# Side-chain swaps in an antibody against ribonuclease Sa

A histidine on a loop of guanyl-specific ribonuclease Sa lies where both chains of an antibody Fv meet this target, ringed by binder tyrosines, a leucine and a glutamate. Every structure and binding effect described here comes from computation, not measurement.

Target sequence: DVSGTVCLSALPPEATDTLNLIASDGPFPYSQDGVVFQNRESVLPTQSYGYYHEYTVITPGARTRGTRRIITGEATQEDYYTGDHYATFSLIDQTC

Starting binder: VH: EVQLVQSGAEVKKPGSSVKVSCKASGGTFSNSAISWVRQAPGQGLEWMGVILPLFGITNYAQKFQGRVTITADESTSTAYMELSSLRSEDTAVYYCARSYYDYYTLAYWGQGTLVTVSS VL: NFMLTQPHSVSESPGKTVTISCTRSSGDIIKYDVQWYQQRPGSAPTTVIYEGDLRASGVPDRFSGSIDSSSNSASLTISGLKTEDEADYYCQSSEQKKIILVFGGGTKLTVL

In silico complex, binder last:
């Protein structure tokens, strides 16, 4: 299940950068950005194939993709953040 | 907890076909990606293809296109790999492997199935 | 489309550190995830490292992964080397456009 809601302002500033790239449809830094997120463990609500897409949130100084991601859903303002490599998710509230 | 159990060893003649099974237990079968990887004696790992059972999506390595068919039966949580027109160089251990979180990380591996092709 | 090149073999003494390289022939390696697998003789492979530097469950922290953009390579580093680490190690990466996986040729690690 989703672990609740988090204000965008409480996330790393790179989360905002990722949301901006999603809005502009790239260009993205990693080949995996924009791929279908399978939701294999059903931590997010069950949806059809292609409903969720995942994007990397850059960890400054890291030489890998790290553990931070944003998952988009098809509903308005449906964006989830994970800082722990898909183990837990929070719904992003972009108004705070 | 997640286990992949493969069918037993097979001895085949050139020109025939082999179908290896891979039964999954633990975790959700339909919402996973199952790859097949083979390893000839003394050689490295070679990816053959993948199936996403929930969506019926398959993709094969170019080398095996036309000779390999990967299928799944969700009711038995079993994936299958069939390789046709067998040659002696197809002698190998065939593994199934299940992805985790993504389509690319082969997190759980079956025990392997030895297929020997000899006349 | 691309190849992953590994040294054929490496050896080192118990307690020491070994590094196994994995060089990608085309495309920037930093843009793709790299996995590492361990295969002991007679056994199926097991996952050691995924997504460049994340350890699989149960893997000791003396195993680490890294990416070097300047050499277009990934590395698996094993510190405090133990005799049980003697195995074949494979790197693996993928194609961007669809699900296609490619393995490196494998590296035999001997612990003397």
């Amino acid at each position: 299940d989703v672990s609740g809601t988090v204000c965008l302002s409480a996330l790393p500033p790179e989360a905002t950068d990722t949301l901006n790239l999603i809005a502009s449809d790239g260009p993205f830094p990693y080949s995996q950005d924009g791929v279908v997120f399978q939701n294999r463990e059903s931590v997010l609500p069950t949806q059809s194939y292609g409903y969720y897409h995942e994007y990397t949130v850059i960890t400054p100084g890291a030489r890998t993709r790290g553990t931070r991601r944003i998952i988009t859903g098809e509903a308005t303002q449906e964006d989830y953040y994970t800082g722990d490599h898909y183990a837990t998710f929070s719904l992003i509230d972009q108004t705070c | 907890e997640v286990q992949l159990v493969q069918s037993g060893a097979e001895v085949k003649k050139p020109g025939s076909s082999v179908k290896v099974s891979c039964k999954a237990s633990g975790g959700t079968f339909s919402n996973s990606a199952i790859s097949w990887v083979r390893q000839a004696p003394g050689q490295g790992l070679e990816w053959m293809g993948v199936i996403l059972p929930l969506f019926g999506i398959t993709n094969y390595a170019q080398k095996f296109q036309g000779r390999v068919t990967i299928t799944a039966d969700e009711s038995t949580s079993t994936a299958y790999m069939e390789l046709s027109s067998l040659r002696s160089e197809d002698t190998a251990v065939y593994y199934c492997a299940r992805s985790y979180y993504d389509y690319y990380t082969l997190a759980y591996w079956g025990q392997g199935t030895l297929v020997t092709v000899s006349s | 489309n691309f190849m992953l090149t590994q040294p054929h073999s490496v050896s080192e003494s118990p307690g020491k550190t070994v590094t196994i390289s994995c060089t990608r022939s085309s495309g920037d390696i930093i843009k793709y995830d790299v996995q590492w697998y361990q295969q002991r003789p007679g056994s199926a492979p097991t996952t050691v490292i995924y997504e460049g530097d994340l350890r699989a469950s149960g893997v000791p922290d003396r195993f680490s992964g890294s990416i070097d953009s300047s050499s277009n390579s990934a590395s698996l580093t094993i510190s405090g080397l133990k005799t049980e680490d003697e195995a074949d190690y494979y790197c693996q990466s993928s194609e961007q456009k669809k699900i296609i996986l490619v393995f490196g040729g494998g590296t035999k690690l001997t612990v003397l």

Numbering runs sequentially along each chain, not by an antibody scheme. Each design is compared with the parent sequence, the best so far, and only improvements carry forward.

## Isoleucine in place of heavy-chain Tyr108

With this CDR-H3 swap, predicted binding stays level. The tyrosine only grazes target Arg40, so its ring probably contributes little, although the isoleucine cannot be placed reliably. Tyrosine stays.

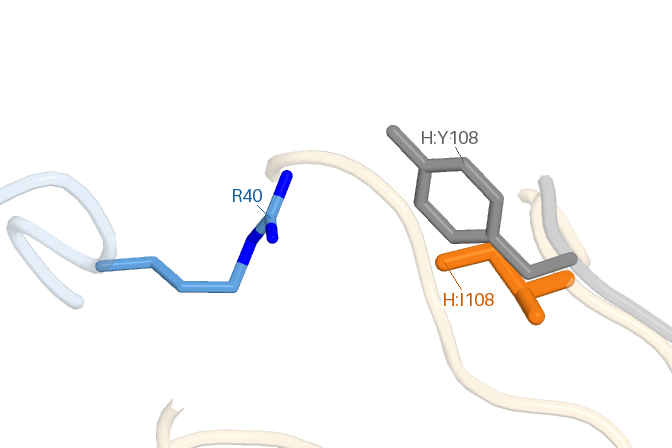
Isoleucine (orange) in place of heavy-chain Tyr108 (gray), with target Arg40 (blue). The close-ups each come from a single predicted structure, whose polar contacts are dashed; the discussion ignores those that don't recur across predictions.

## Glycine in place of light-chain Asp33

After this CDR-L1 swap, the binder is expected to bind more loosely. The aspartate packs against and hydrogen-bonds to target Gln32 and forms a salt bridge with target Arg65. Glycine, whose position is uncertain, has no side chain to supply these contacts.

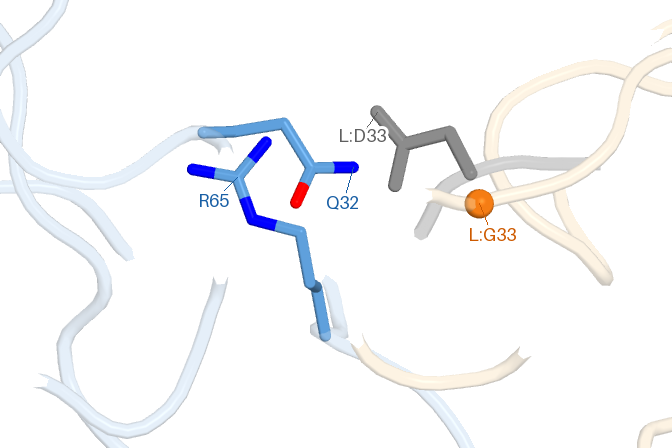
Glycine in place of light-chain Asp33, with target Gln32 and Arg65.

## Glycine in place of light-chain Gln96

Carrying this CDR-L3 glycine, the binder is predicted to bind better than the parent sequence, and replaces it. Glutamine rests against target Ser31, which glycine merely brushes. The contacts do not explain the gain, though added backbone freedom might.

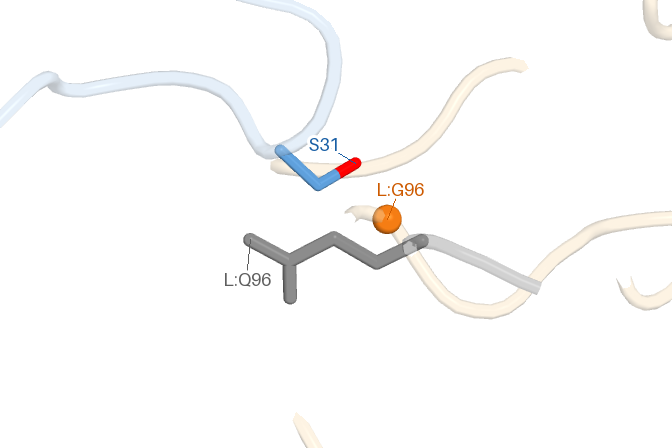
Glycine in place of light-chain Gln96, with target Ser31.

## Leucine in place of heavy-chain Tyr104, phenylalanine in place of light-chain Leu54

The prediction for this pair is a probably neutral change. In CDR-H3, leucine meets target Gln32 as tyrosine does. In CDR-L2, phenylalanine extends the contact with target His85 to Gly66 and Thr67. Hydrogen bonds elsewhere are both gained and lost, and neither swap is kept.

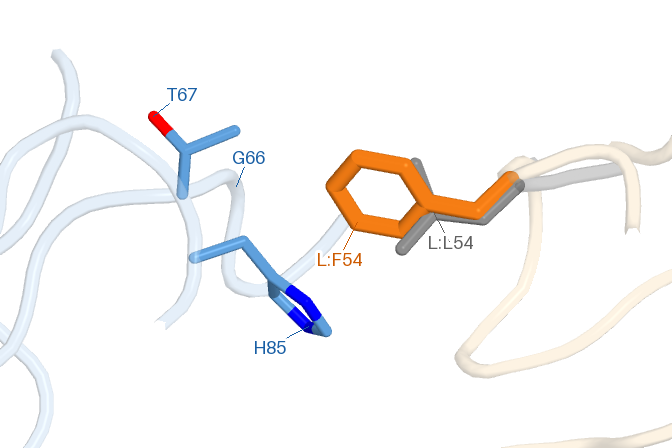
Phenylalanine in place of light-chain Leu54, with target Gly66, Thr67 and His85.

## Serine in place of heavy-chain Asp102, phenylalanine in place of light-chain Lys31

The binder bearing these swaps is computed to hold the target far less well than the parent sequence. The CDR-H3 aspartate skims target Gln38 and Arg40, while the CDR-L1 lysine makes backbone hydrogen bonds with target Ser31. Neither replacement is modelled with confidence, leaving the cause open.

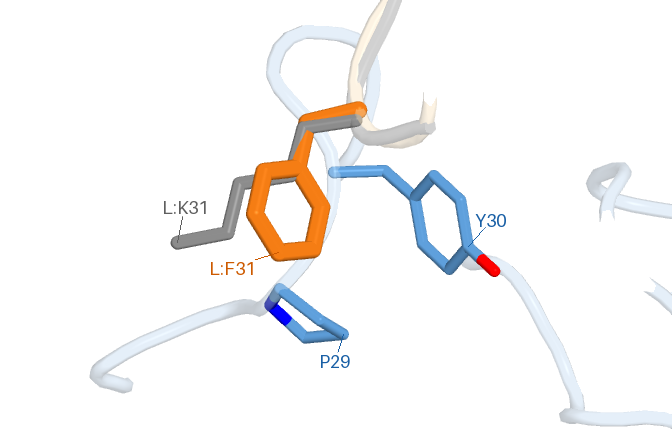
Phenylalanine in place of light-chain Lys31, with target Pro29 and Tyr30.

## Phenylalanines in place of light-chain Lys31 and Leu54

Versus the parent sequence, this variant is predicted to be the stronger binder, and both swaps are kept. Light-chain Phe31 retains a backbone bond with target Ser31 and adds packing against target Pro29 and Tyr30, natural partners for an aromatic ring. Light-chain Phe54 reaches target Thr67 as well as His85. Neither earns sole credit, but the result suggests that losing heavy-chain Asp102 caused the preceding drop.

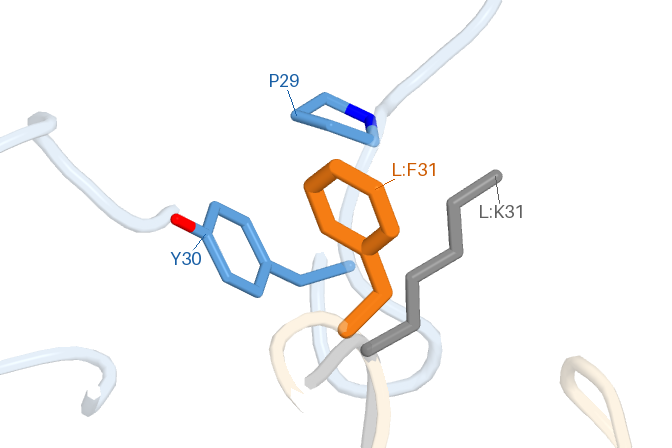
Phenylalanine in place of light-chain Lys31, with target Pro29 and Tyr30.

## Glutamine in place of light-chain Asp33, serine in place of light-chain Gly96

With these swaps, predicted binding falls steeply. Neither new residue has a dependable modelled position. Neutral glutamine cannot reproduce the aspartate's salt bridge to target Arg65, a plausible cause, though replacing the glycine beside target Ser31 may also matter.

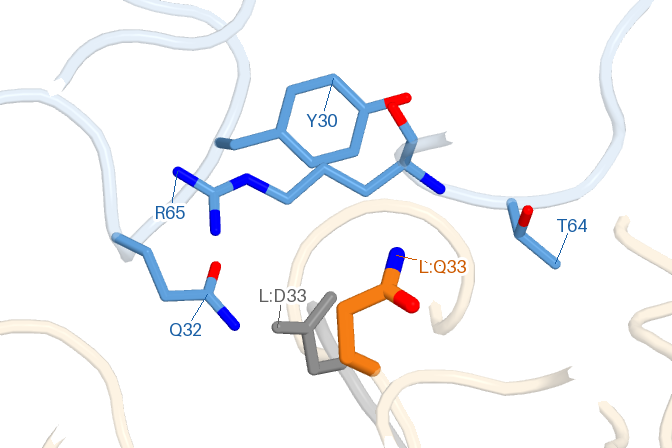
Glutamine in place of light-chain Asp33, with target Tyr30, Gln32, Thr64 and Arg65.

## Proline in place of heavy-chain Tyr103

After this CDR-H3 swap, the binder is expected to bind far more loosely. Tyrosine lies against target Gln38 and hydrogen-bonds to target Tyr49. Proline loses that bond and scarcely reaches the glutamine, perhaps because its ring constrains the loop awkwardly in this sequence.

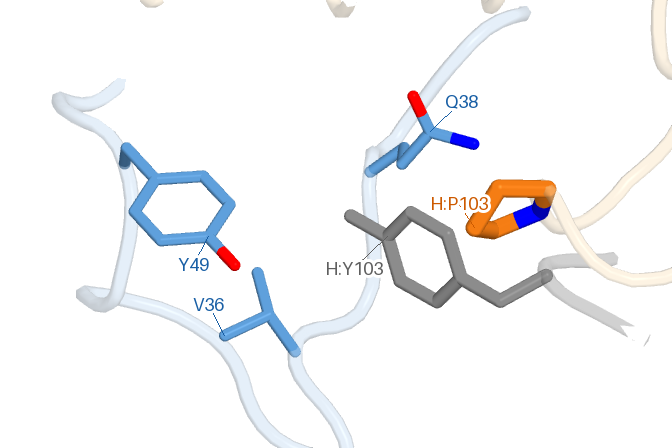
Proline in place of heavy-chain Tyr103, with target Val36, Gln38 and Tyr49.

## Proline in place of heavy-chain Tyr103, leucine in place of heavy-chain Tyr104

Carrying both swaps, the binder is predicted to bind far better, and becomes the parent sequence. Proline now packs against target Gln38, and leucine keeps the contact with target Gln32. Some contacts elsewhere lapse, but CDR-H1 engages: heavy-chain Asn31 and Ser32 meet target Arg40, and the heavy-chain Ala33 backbone bonds to target Gln38. Since proline alone is harmful, its smaller neighbour probably lets the stiffened loop settle.

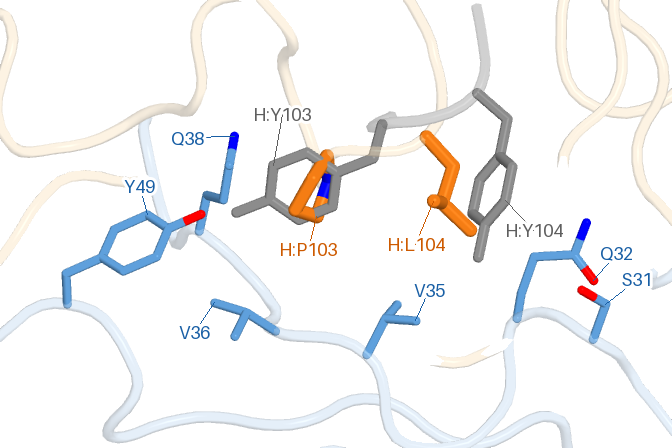
Proline and leucine in place of heavy-chain Tyr103 and Tyr104, with target residues including Gln32, Gln38 and Tyr49.

## Arginine in place of heavy-chain Leu54, alanine in place of light-chain Ser94

The computed verdict on this pair is a probably weaker binder. In CDR-H2, leucine leans on target Tyr49, whereas arginine only grazes it and target Ser48. In CDR-L3, alanine turns a faint contact with target Ser31 into a backbone hydrogen bond. A bulky charged group may suit the CDR-H2 position poorly, but the two effects cannot be separated.

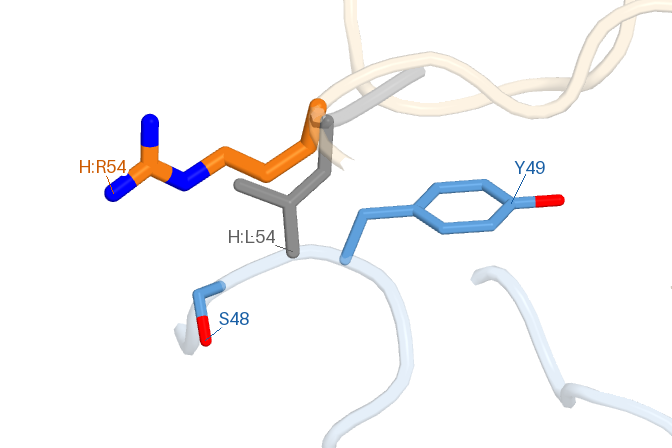
Arginine in place of heavy-chain Leu54, with target Ser48 and Tyr49.

## Glycine in place of heavy-chain Leu54

The binder bearing this glycine is modelled to hold the target better than the parent sequence, and the swap is kept. Leucine's packing against target Tyr49 disappears with no stable contact replacing it. The benefit may instead come from an easier turn in CDR-H2.

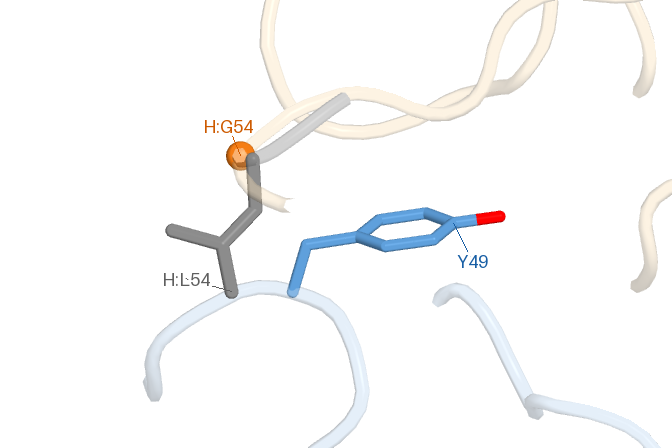
Glycine in place of heavy-chain Leu54, with target Tyr49.

## Isoleucine in place of heavy-chain Tyr100, aspartate in place of light-chain Lys97

Versus the parent sequence, this variant is predicted to be the weaker binder. In CDR-H3, isoleucine preserves the backbone bond to target Gln38 but loses tyrosine's packing against target Arg40 and Glu41 and its hydrogen bond to the latter. The CDR-L3 position makes only glancing contacts either way, so the missing tyrosine is the likelier cause, though the charge reversal may contribute.

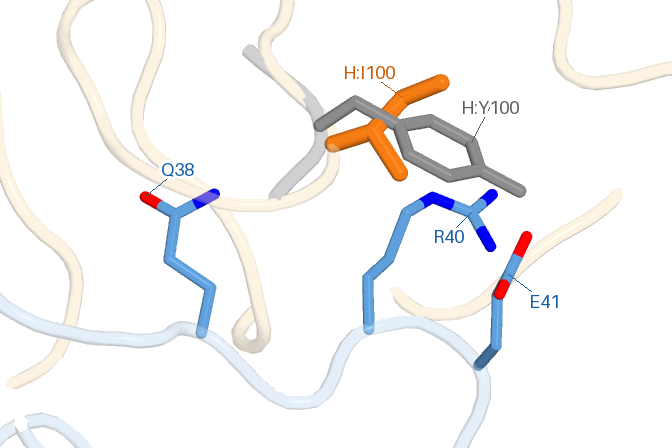
Isoleucine in place of heavy-chain Tyr100, with target Gln38, Arg40 and Glu41.

## Glutamate in place of light-chain Asp33

With the longer acid in place, predicted binding falls sharply. Glutamate keeps the contacts with target Gln32 and Arg65, but light-chain Glu51 loses its own salt bridge to that arginine, and light-chain Gly96 its backbone bond to target Ser31. The extra methylene apparently disturbs a closely fitted polar network.

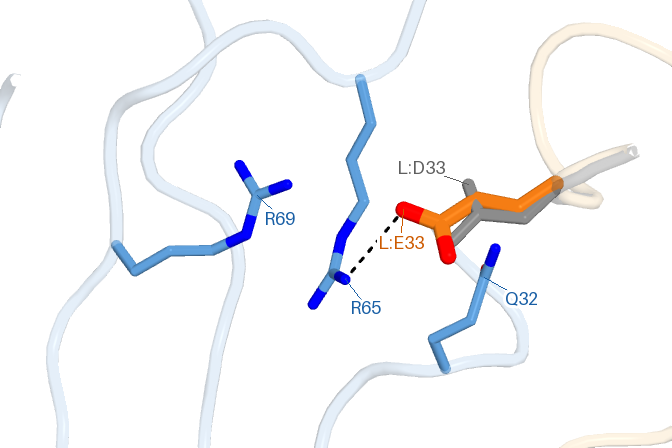
Glutamate in place of light-chain Asp33, with target Gln32, Arg65 and Arg69.

## Lysine in place of heavy-chain Asp102, methionine in place of light-chain Phe31

After these swaps, the binder is expected to bind much more loosely. The aspartate touches target Val35 and the like-charged Glu54, so lysine might seem attractive, yet neither replacement can be positioned reliably. Methionine also removes the ring facing target Pro29 and Tyr30, so either swap could be responsible.

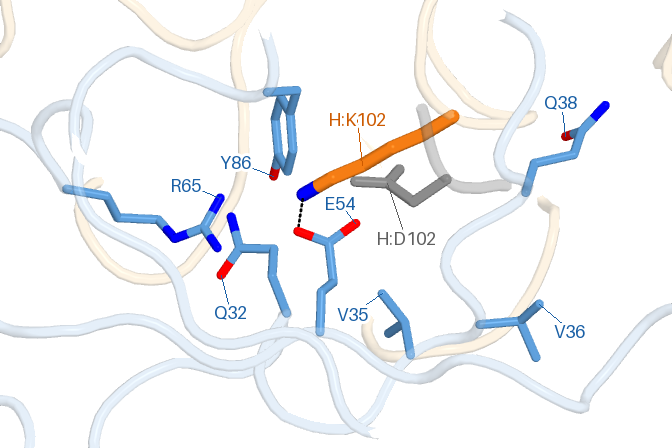
Lysine in place of heavy-chain Asp102, with target residues including Val35, Glu54 and Arg65.

## Tyrosine in place of heavy-chain Leu104

Carrying this reversion, the binder is predicted to bind far worse than the parent sequence. Tyrosine touches target Val35 as well as Gln32, but heavy-chain Asn31, Pro53 and Tyr101 lose their packing against target Arg40, Tyr49 and Phe37, respectively. This supports the inference that heavy-chain Pro103 needs the smaller neighbour.

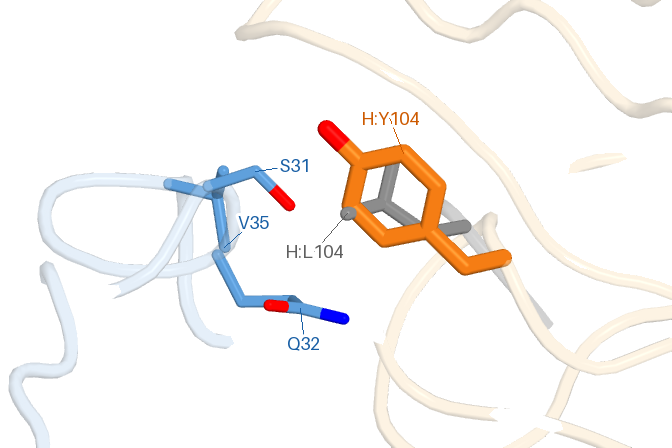
Tyrosine in place of heavy-chain Leu104, with target Ser31, Gln32 and Val35.

## Aspartate in place of heavy-chain Ser99

The prediction for this CDR-H3 swap is a much weaker binder. Aspartate keeps serine's hydrogen bond to target Gln38 and adds a salt bridge to target Arg40. However, heavy-chain Tyr100 loses its backbone bond to that glutamine, and heavy-chain Asn31 and Pro53 lose their packing. The larger, charged group probably unsettles its surroundings.

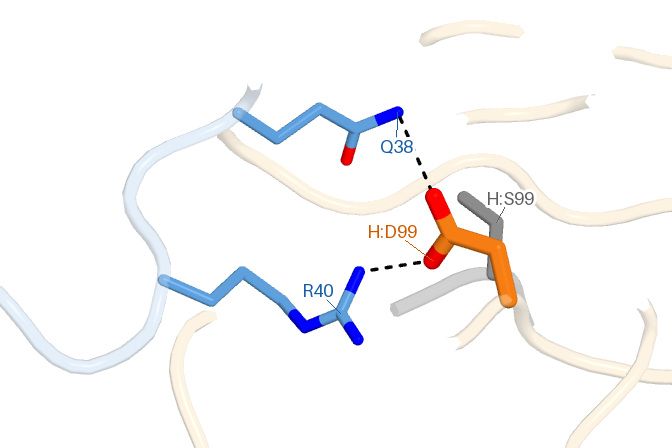
Aspartate in place of heavy-chain Ser99, with target Gln38 and Arg40.

## Aspartate in place of heavy-chain Ala33, tyrosine in place of light-chain Phe31

The binder bearing this pair is computed to hold the target far less well than the parent sequence. Tyrosine reproduces phenylalanine's contacts. Aspartate trades alanine's backbone bond to target Gln38 for side-chain bonds to target Gln38 and Tyr49, while heavy-chain Asn31, Pro53 and Tyr100 again lose contacts. This implicates the aspartate without isolating it.

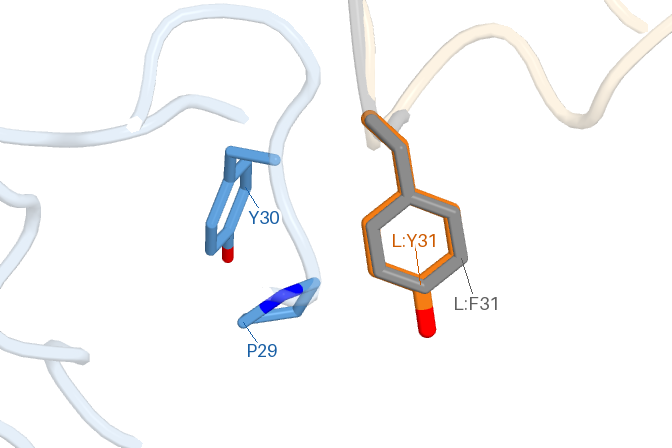
Tyrosine in place of light-chain Phe31, with target Pro29 and Tyr30.

## Aspartate in place of heavy-chain Ser99, lysine in place of light-chain Phe31

Versus the parent sequence, this variant is predicted to be much the weaker binder. Aspartate still bonds to target Gln38, but heavy-chain Ala33 no longer does, and lysine gives up the packing against target Pro29 and Tyr30. Because the aspartate is very costly alone, lysine's share is unclear.

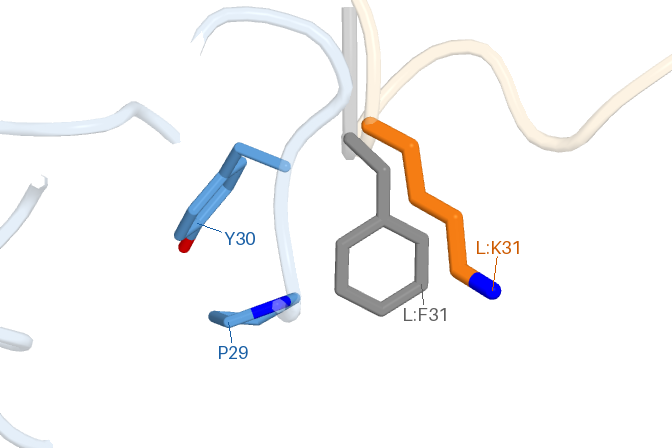
Lysine in place of light-chain Phe31, with target Pro29 and Tyr30.

## The combined swaps

The best design carries heavy-chain Gly54, Pro103 and Leu104 with light-chain Phe31, Phe54 and Gly96. It is predicted to bind far better than the starting binder, through a confidently modelled interface.

Final binder: VH: EVQLVQSGAEVKKPGSSVKVSCKASGGTFSNSAISWVRQAPGQGLEWMGVILPGFGITNYAQKFQGRVTITADESTSTAYMELSSLRSEDTAVYYCARSYYDPLTLAYWGQGTLVTVSS VL: NFMLTQPHSVSESPGKTVTISCTRSSGDIIFYDVQWYQQRPGSAPTTVIYEGDFRASGVPDRFSGSIDSSSNSASLTISGLKTEDEADYYCQSSEGKKIILVFGGGTKLTVL

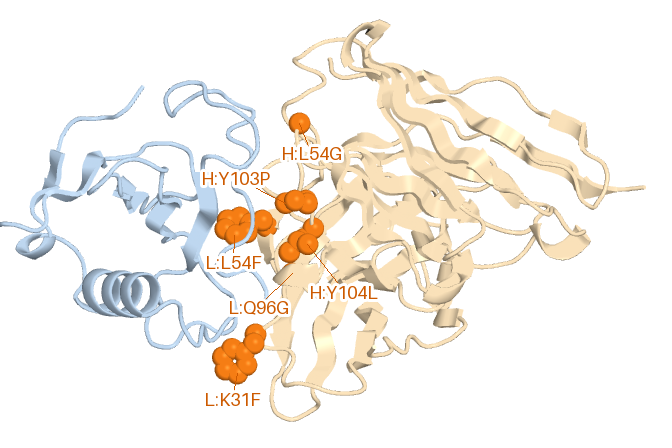
The final complex, with the target pale blue, the binder pale orange and side chains that differ from the start as orange spheres.

The predictions favor a heavy chain that fits closely around target Gln38, using small side chains at Ala33 and Ser99 and backbone bonds from Tyr100 and Tyr101, whose rings cover target Arg40, Glu41, Phe37, His85 and Tyr86. Heavy-chain Pro103 is favored with Leu104 beside it, but not with tyrosine. Heavy-chain Asp102 seems worth keeping, although it is never changed alone.

On the light chain, the predictions favor the short acid Asp33, which joins Glu51 in pairing with target Arg65. They also favor the phenylalanine pair, with light-chain Phe31 against target Pro29 and Tyr30 and light-chain Phe54 against target Thr67 and His85. Glycine is preferred at heavy-chain position 54 and light-chain position 96. The changes to avoid are lengthening or removing the acid at light-chain position 33 and crowding target Gln38 with new acids, even when they offer an extra bond.